# Reading a nanobody interface on an HMA domain-containing protein

The surface in question is a face built mostly of β-strands, along with a short stretch of loop, on an HMA domain-containing protein from Gemmatimonadota. The binder is a nanobody (VHH).

Target: MAEPKECGCHVRPLEPKAVPPDRATVTACLAVWGMGCPNCATRVRNALVGLQGVAATYVSLAPPIASVRYDPASVTESDLIAAVAGAAAGTSHEYWARILL

Starting binder: EVQLVESGGGLVQPGGSLRLSCAASGRTSSIRLVGWFRQAPGKGRELVASIDTASGDTYYPDSVEGRFTISRDNAKRMVYLQMNSLRAEDTAVYYCAALEILESGRPRIYWGQGTQVTVSS

The predicted pose of the binder on its target:
Amino acid sequence: MAEPKECGCHVRPLEPKAVPPDRATVTACLAVWGMGCPNCATRVRNALVGLQGVAATYVSLAPPIASVRYDPASVTESDLIAAVAGAAAGTSHEYWARILL
Amino acid sequence: EVQLVESGGGLVQPGGSLRLSCAASGRTSSIRLVGWFRQAPGKGRELVASIDTASGDTYYPDSVEGRFTISRDNAKRMVYLQMNSLRAEDTAVYYCAALEILESGRPRIYWGQGTQVTVSS
């Protein structure tokens, strides 16, 4: 469910990096707070997909969750949480996440 | 396909208690997590409790920790939210939600229709 409120400048989705399928063996699900519009969801997605070792990321605004498939040798759960928080850099927003699964 | 039906909402005074119920039907075998979300007027939905269907591990944000308890009855396919020490800021529509992770890694979420909780003197 997208909020109609304008969240600032347009954010373009980034392309995922190539990760061998036999390395990206873990899927995490995160609760995400602070997203108010589609641009927020794209910022969070971009921050997660930008991590080395993340093969796929899906971010939903309603409900506010992210799903991340990744190589656990390259990316830790702490890296995922930090990436969500860092997605707000340069904006007036504040995001945070917690691992659910 | 999964269907969720909430019940148990209502009016309560500050400091009071309510117990919400969520009845699940359909193909529930692939559900990884069940949770409760709430939406106050003019705000987005926020998670207030979840339970992992395999491990039974629960999660609560700080705003409700110690006051809300999620539980389930697998035989009845029911999930409950016990809400104690209710405050005016807990006023919201409460939604039961079930989360499936598809083979692609994409989340699929199922929502109930919601039940209103109003905390007012």

All structures and binding effects here are computed estimates, and only experiments could confirm them. Each round tests one or more swaps against the reference, the best design so far. Numbering runs sequentially along each chain rather than following an antibody scheme.

## 1. Y59M

In your opinion, does Y59M in CDR2 push predicted affinity up or down?

Prediction: Up. The starting binder has no reliable placement on the target, whereas with Met59 it settles, laying that side chain against target Trp33 and Arg98. Flexible methionine may adapt well to the indole ring and the arginine's hydrocarbon stem. Y59M enters the reference.

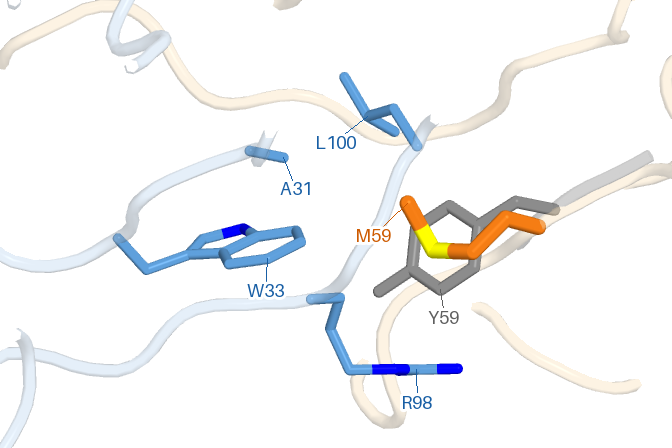
Y59M near target Trp33, Arg98 and Leu100, with the old side chain gray, the new one orange and target residues blue. Each close-up shows one of several predicted models, with close polar atoms joined by dashes; the text goes by what most predictions agree on, which may be fewer bonds.

## 2. L33F

Is any binding benefit expected from L33F in CDR1?

Prediction: None; it's a liability. Binder Leu33 nestles against target Leu100 and Leu101, but with phenylalanine the binding arrangement becomes uncertain. A rigid ring may fit poorly among these branched side chains. Leu33 stays.

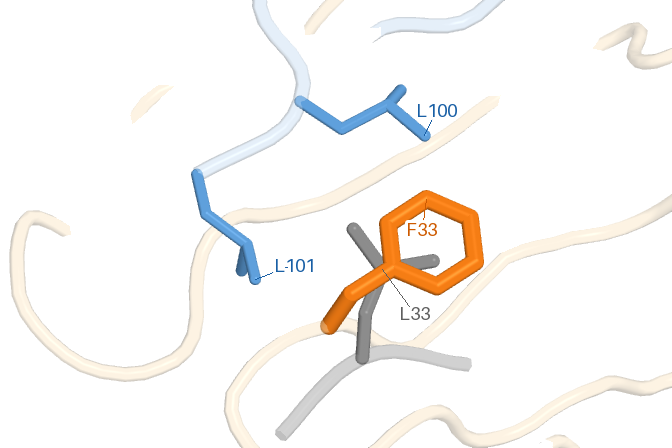
L33F beside target Leu100 and Leu101.

## 3. R106I

Does R106I in CDR3 improve modelled binding, or is it a liability?

Prediction: Neither; it's about neutral. Arginine and isoleucine both rest against target Tyr58, suggesting that this contact needs no positive charge. The reference keeps Arg106.

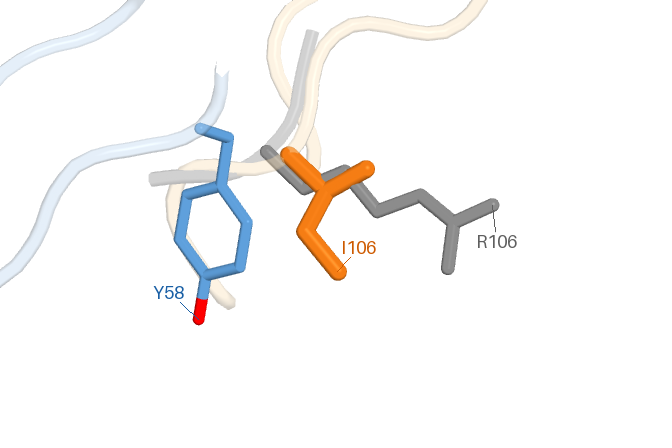
R106I beside target Tyr58.

## 4. R32L

Is predicted binding preserved, improved or reduced following R32L in CDR1?

Prediction: Reduced. Binder Arg32 lies against target Leu101, and its replacement does too. Pairing leucine with leucine sounds attractive, and the contacts leave the decline unexplained. Arg32 stays.

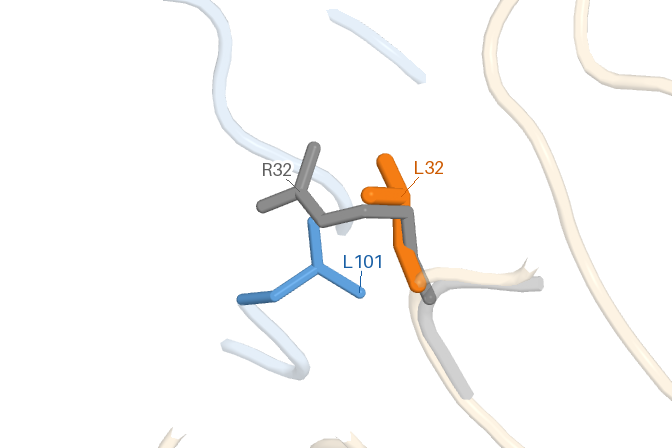
R32L beside target Leu101.

## 5. L99G

Would L99G in CDR3 make the binder better?

Prediction: Probably not; it looks far worse. Binder Leu99 only grazes target Cys29, Ile65 and Leu101, yet glycine leaves the complex without a dependable pose. The side chain may brace CDR3, which glycine would loosen. Leu99 stays.

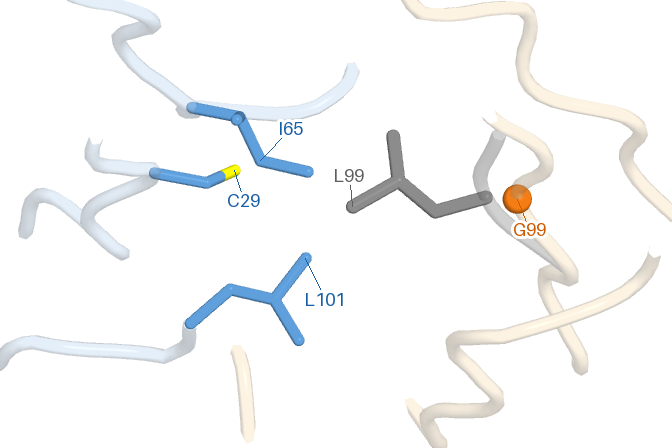
L99G, overlaid on the earlier design's pose, near target Cys29, Ile65 and Leu101.

## 6. L33Q

Which way do you think L33Q in CDR1 moves predicted affinity?

Prediction: Down, by a lot. Binder Leu33's fit against target Leu100 and Leu101 gives way to an uncertain placement. A polar amide is probably a poor partner for this greasy patch, and together with L33F the result suggests that both shape and hydrophobicity matter. The swap is dropped.

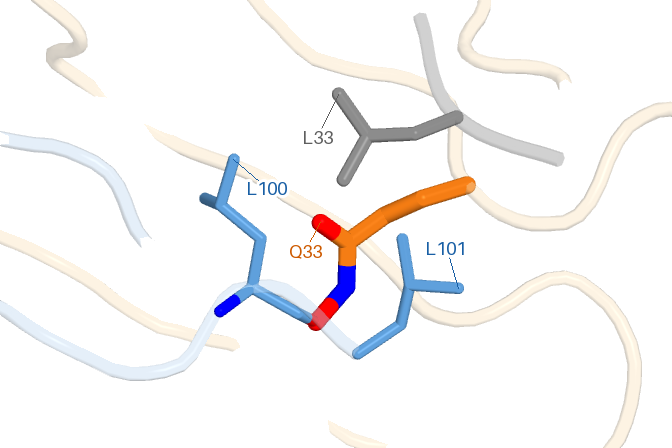
L33Q beside target Leu100 and Leu101.

## 7. L99G and I101L

Is there any predicted benefit from combining L99G and I101L in CDR3?

Prediction: None; the pair is a major liability. In the reference, binder Leu99 brushes target Cys29, Ile65 and Leu101, while binder Ile101 sits against Cys29. The variant cannot be placed reliably. Since L99G alone does similar damage, I101L's own effect is unknown. Neither is kept.

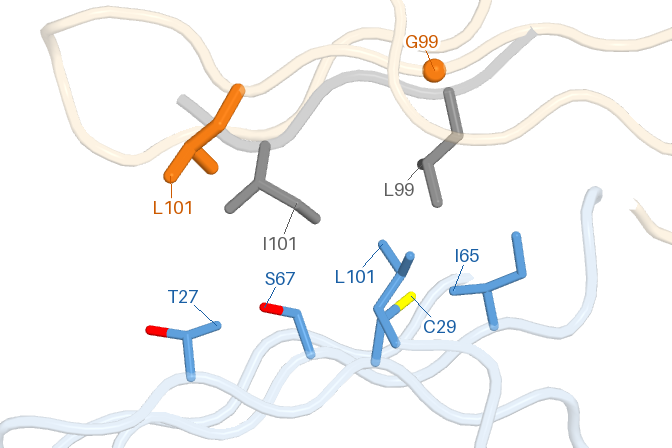
L99G and I101L, overlaid on the earlier design's pose, near target Cys29, Ile65 and Leu101.

## 8. R106E

Is R106E in CDR3 a help to modelled binding, or a liability?

Prediction: Neither; little changes. Binder Glu106 leans on target Tyr58 just as arginine does. Tolerance of a reversed charge suggests that the side chain's hydrocarbon portion makes the contact. Arg106 stays.

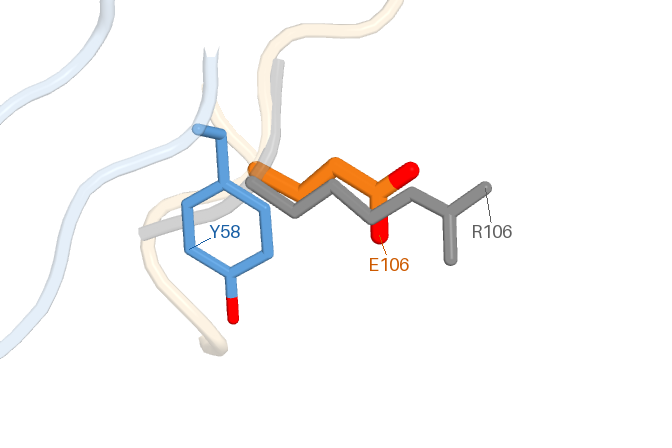
R106E beside target Tyr58.

## 9. P107V

Following P107V in CDR3, is predicted binding preserved, improved or reduced?

Prediction: Reduced. Binder Pro107 fits against target Tyr58 and Ser67, while the valine variant has no well-defined pose. Proline restricts the backbone and often pairs well with aromatic rings, so valine may sacrifice both loop shape and fit. Pro107 stays.

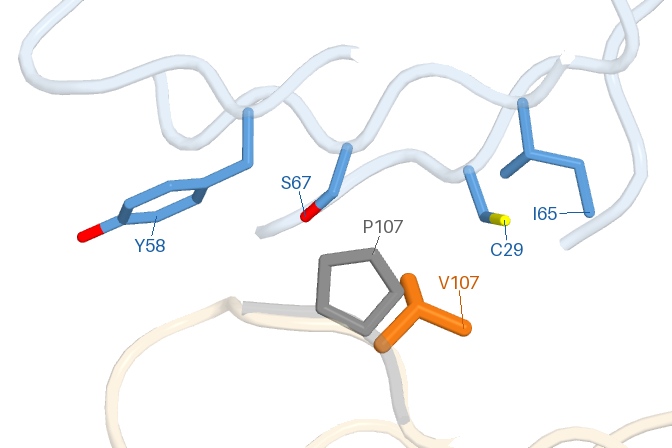
P107V near target Tyr58 and Ser67.

## 10. D52N

Would D52N in CDR2 make for a better binder?

Prediction: Probably, yes, and by a wide margin. Aspartate and asparagine both merely skim target Leu100 and Leu101, but binder framework residue Leu47 now meets Leu100. Removing a negative charge beside this hydrophobic patch may let the surfaces settle together. D52N joins the reference.

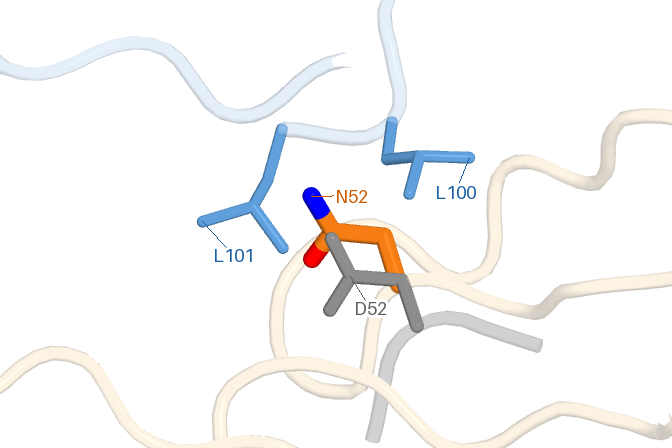
D52N near target Leu100 and Leu101.

## 11. M59W and S104L

What is your view: do M59W in CDR2 and S104L in CDR3 together raise or lower predicted affinity?

Prediction: They lower it sharply. Binder Met59 now rests on target Arg98, and tryptophan extends that contact to Trp33 and Leu100. Binder Leu104, like serine, only brushes target Tyr58 and Arg69, also grazing Ala56. Meanwhile, binder Tyr60 loses its backbone hydrogen bond to target Arg98. Neither swap can be blamed individually, and both are dropped.

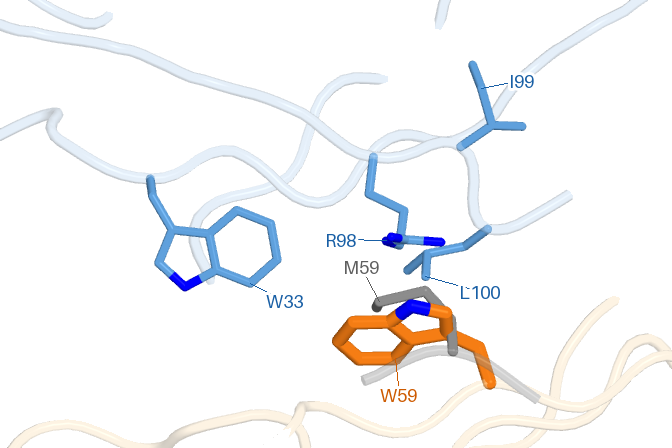
M59W beside target Trp33, Arg98 and Leu100.

## 12. M59Y

Any expected binding benefit from M59Y, which restores the original CDR2 residue?

Prediction: No real benefit, no real harm. Tyrosine reaches target Trp33 and Leu100 as well as methionine's partner Arg98, but binder Tyr60 again loses its backbone hydrogen bond to Arg98. These effects may cancel. Methionine's earlier advantage seems to depend on context, since it fades with binder Asn52 present. Met59 stays.

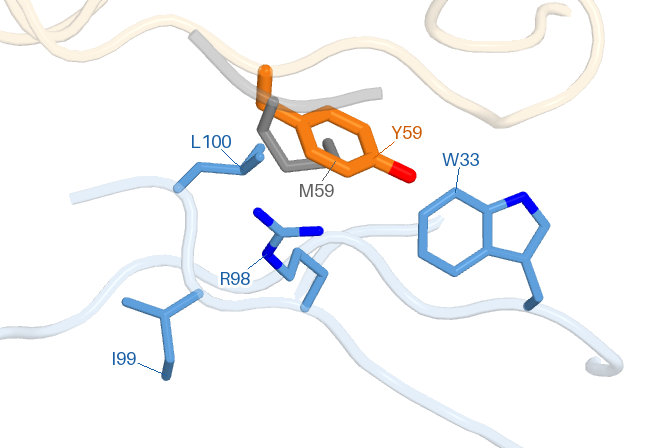
M59Y beside target Trp33, Arg98 and Leu100.

## 13. R106N

Does R106N in CDR3 strengthen predicted binding, or count against it?

Prediction: It counts heavily against it. Binder Asn106 still touches target Tyr58, as arginine does, so the contacts offer no explanation. Asparagine has less hydrocarbon surface than arginine, isoleucine or glutamate, which may matter, although the last two were tested on an earlier reference. Arg106 stays.

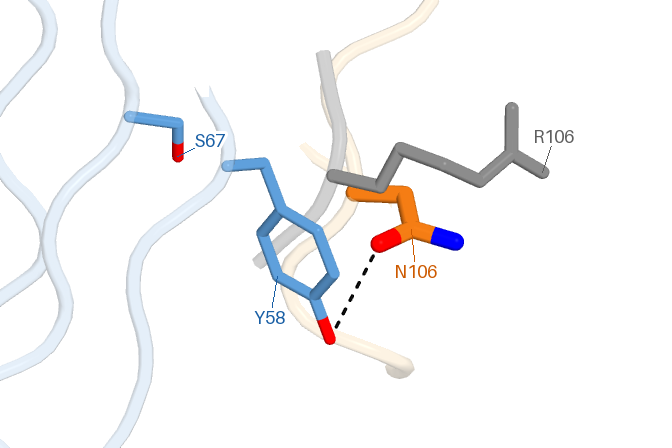
R106N near target Tyr58 and Ser67.

## 14. L99F and I101F

Is modelled binding preserved, improved or reduced with L99F and I101F in CDR3?

Prediction: Greatly improved. Binder Ile101 touches target Thr27 in this reference, whereas Phe101 spans Thr27, Cys29 and Leu101. Binder Phe99 keeps no consistent target contact, giving up leucine's light touch on Cys29, Ile65 and Leu101. Elsewhere, binder Met59 reaches target Leu100, and binder Ser104 hydrogen-bonds to target Tyr58.

One ring may cover the strands while the other supports the loop, but the credit belongs to the pair. Both enter the reference.

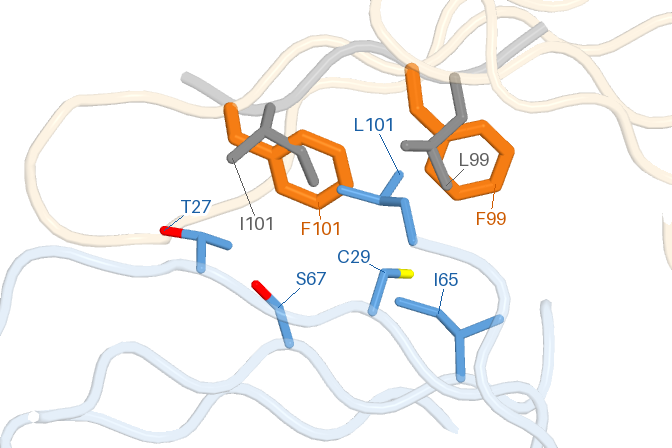
L99F and I101F near target Thr27, Cys29, Ile65 and Leu101.

## 15. G105Y and I109V

Would G105Y and I109V in CDR3 improve the binder?

Prediction: Probably not; it looks much worse. Binder Tyr105 retains glycine's backbone hydrogen bond to target Ser67 and spreads over Ala56, Thr57, Tyr58 and Ser67. Binder Val109, like isoleucine, meets target Pro63.

Binder Phe37, Leu47 and Phe99 gain contact with target Pro64, Trp33 and Pro63, respectively. However, binder Met59 leaves target Leu100, binder Phe101 leaves target Thr27, and binder Ser104 loses its hydrogen bond to target Tyr58. The interface appears to shift unfavorably, with neither swap isolated as the cause. Both are dropped.

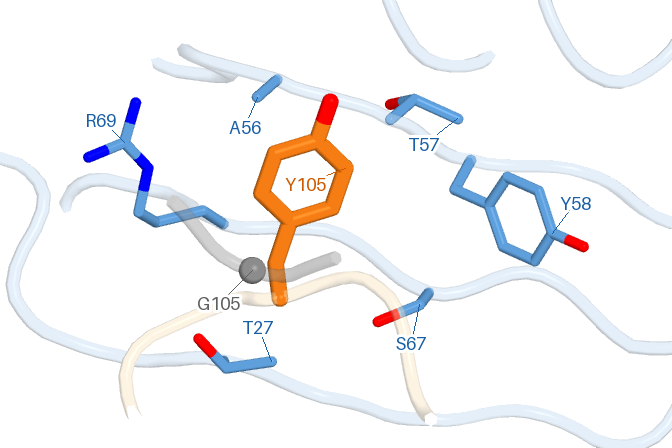
G105Y near target Ala56, Thr57, Tyr58 and Ser67.

## 16. F101V

Would you expect F101V in CDR3 to send affinity up or down?

Prediction: Steeply down. Binder Val101 keeps target Thr27 but misses Cys29 and Leu101, which phenylalanine reaches. Binder Leu47 and Met59 also part from target Leu100, and binder Ser104's hydrogen bond to target Tyr58 disappears. This lone swap suggests that the large ring steadies the wider interface. Phe101 stays.

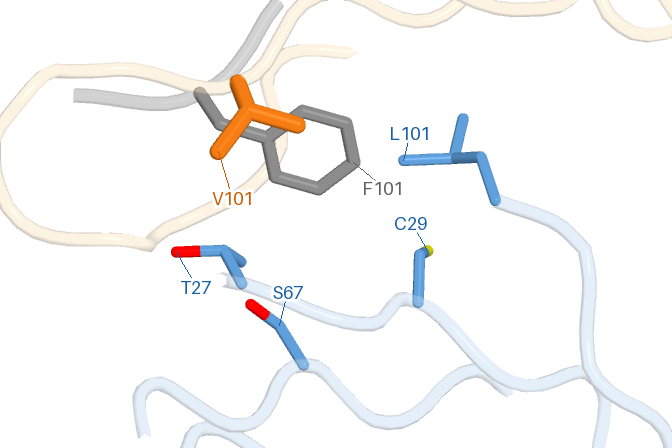
F101V near target Thr27, Cys29 and Leu101.

## 17. S104D and G105D

Do S104D and G105D in CDR3 bring any predicted benefit?

Prediction: None; they are a serious liability. Binder Asp104 loses serine's hydrogen bond to target Tyr58 and finds no lasting partner. Binder Asp105 keeps glycine's backbone bond to target Ser67 and lies against Arg69, forming a salt bridge.

Binder Glu46 gains a hydrogen bond to target Trp33, binder Asp62 a salt bridge to target Arg98, and binder Leu47 a contact with target Ala31. Yet binder Arg32, Met59 and Pro107 separate from target Leu101, Leu100 and Ser67, respectively. The new polar links apparently cannot repay the lost fit, though the swaps' separate effects are unknown. Neither is kept.

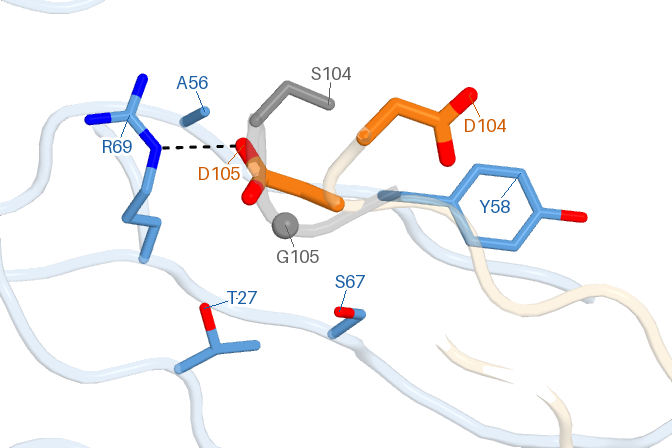
S104D and G105D near target Tyr58, Ser67 and Arg69.

## The resulting design

The best design overall comes from round 14 and carries D52N, Y59M, L99F and I101F. It is predicted to bind far better than the starting binder, with a confidently modelled interface.

Final binder: EVQLVESGGGLVQPGGSLRLSCAASGRTSSIRLVGWFRQAPGKGRELVASINTASGDTMYPDSVEGRFTISRDNAKRMVYLQMNSLRAEDTAVYYCAAFEFLESGRPRIYWGQGTQVTVSS

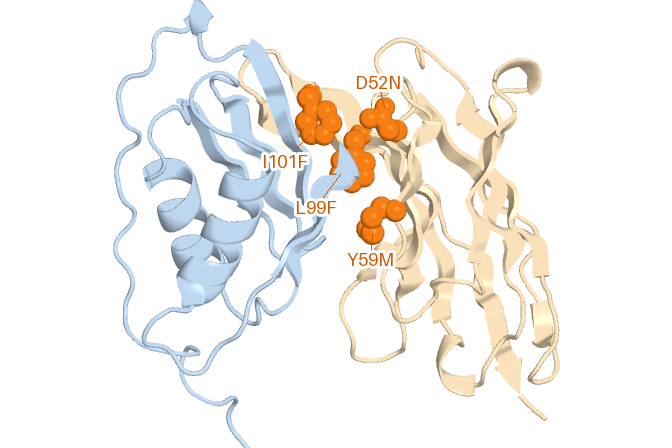
The whole final complex, with the target pale blue, the binder pale orange and side chains that differ from the start as orange spheres.

## What this target wants

The predictions favor close hydrophobic coverage of target Leu100 and Leu101, supplied by binder Arg32, Leu33, Leu47 and Met59, with neutral asparagine preferred to aspartate at nearby position 52. Tyrosine can stand in for Met59 once Asn52 is present. Binder position 101 does best with a large aromatic side chain spanning target Thr27, Cys29 and Leu101, accompanied by Phe99.

Around target Tyr58 and Ser67, the favored arrangement has binder Ser104 and the Gly105 backbone making hydrogen bonds, with rigid Pro107 alongside. At binder position 106, hydrocarbon surface seems more important than charge. Binder Phe37, Ile109 and Trp111 cover target Pro63, and binder Pro61 meets target Trp33, though no round tests these individually.

The predictions argue against leucine at binder position 32, phenylalanine or glutamine at 33, glycine at 99, valine at 101 or 107, and asparagine at 106. They also discourage the tested pairs that put bulk or negative charge at 104 and 105, where new contacts come at the expense of existing ones.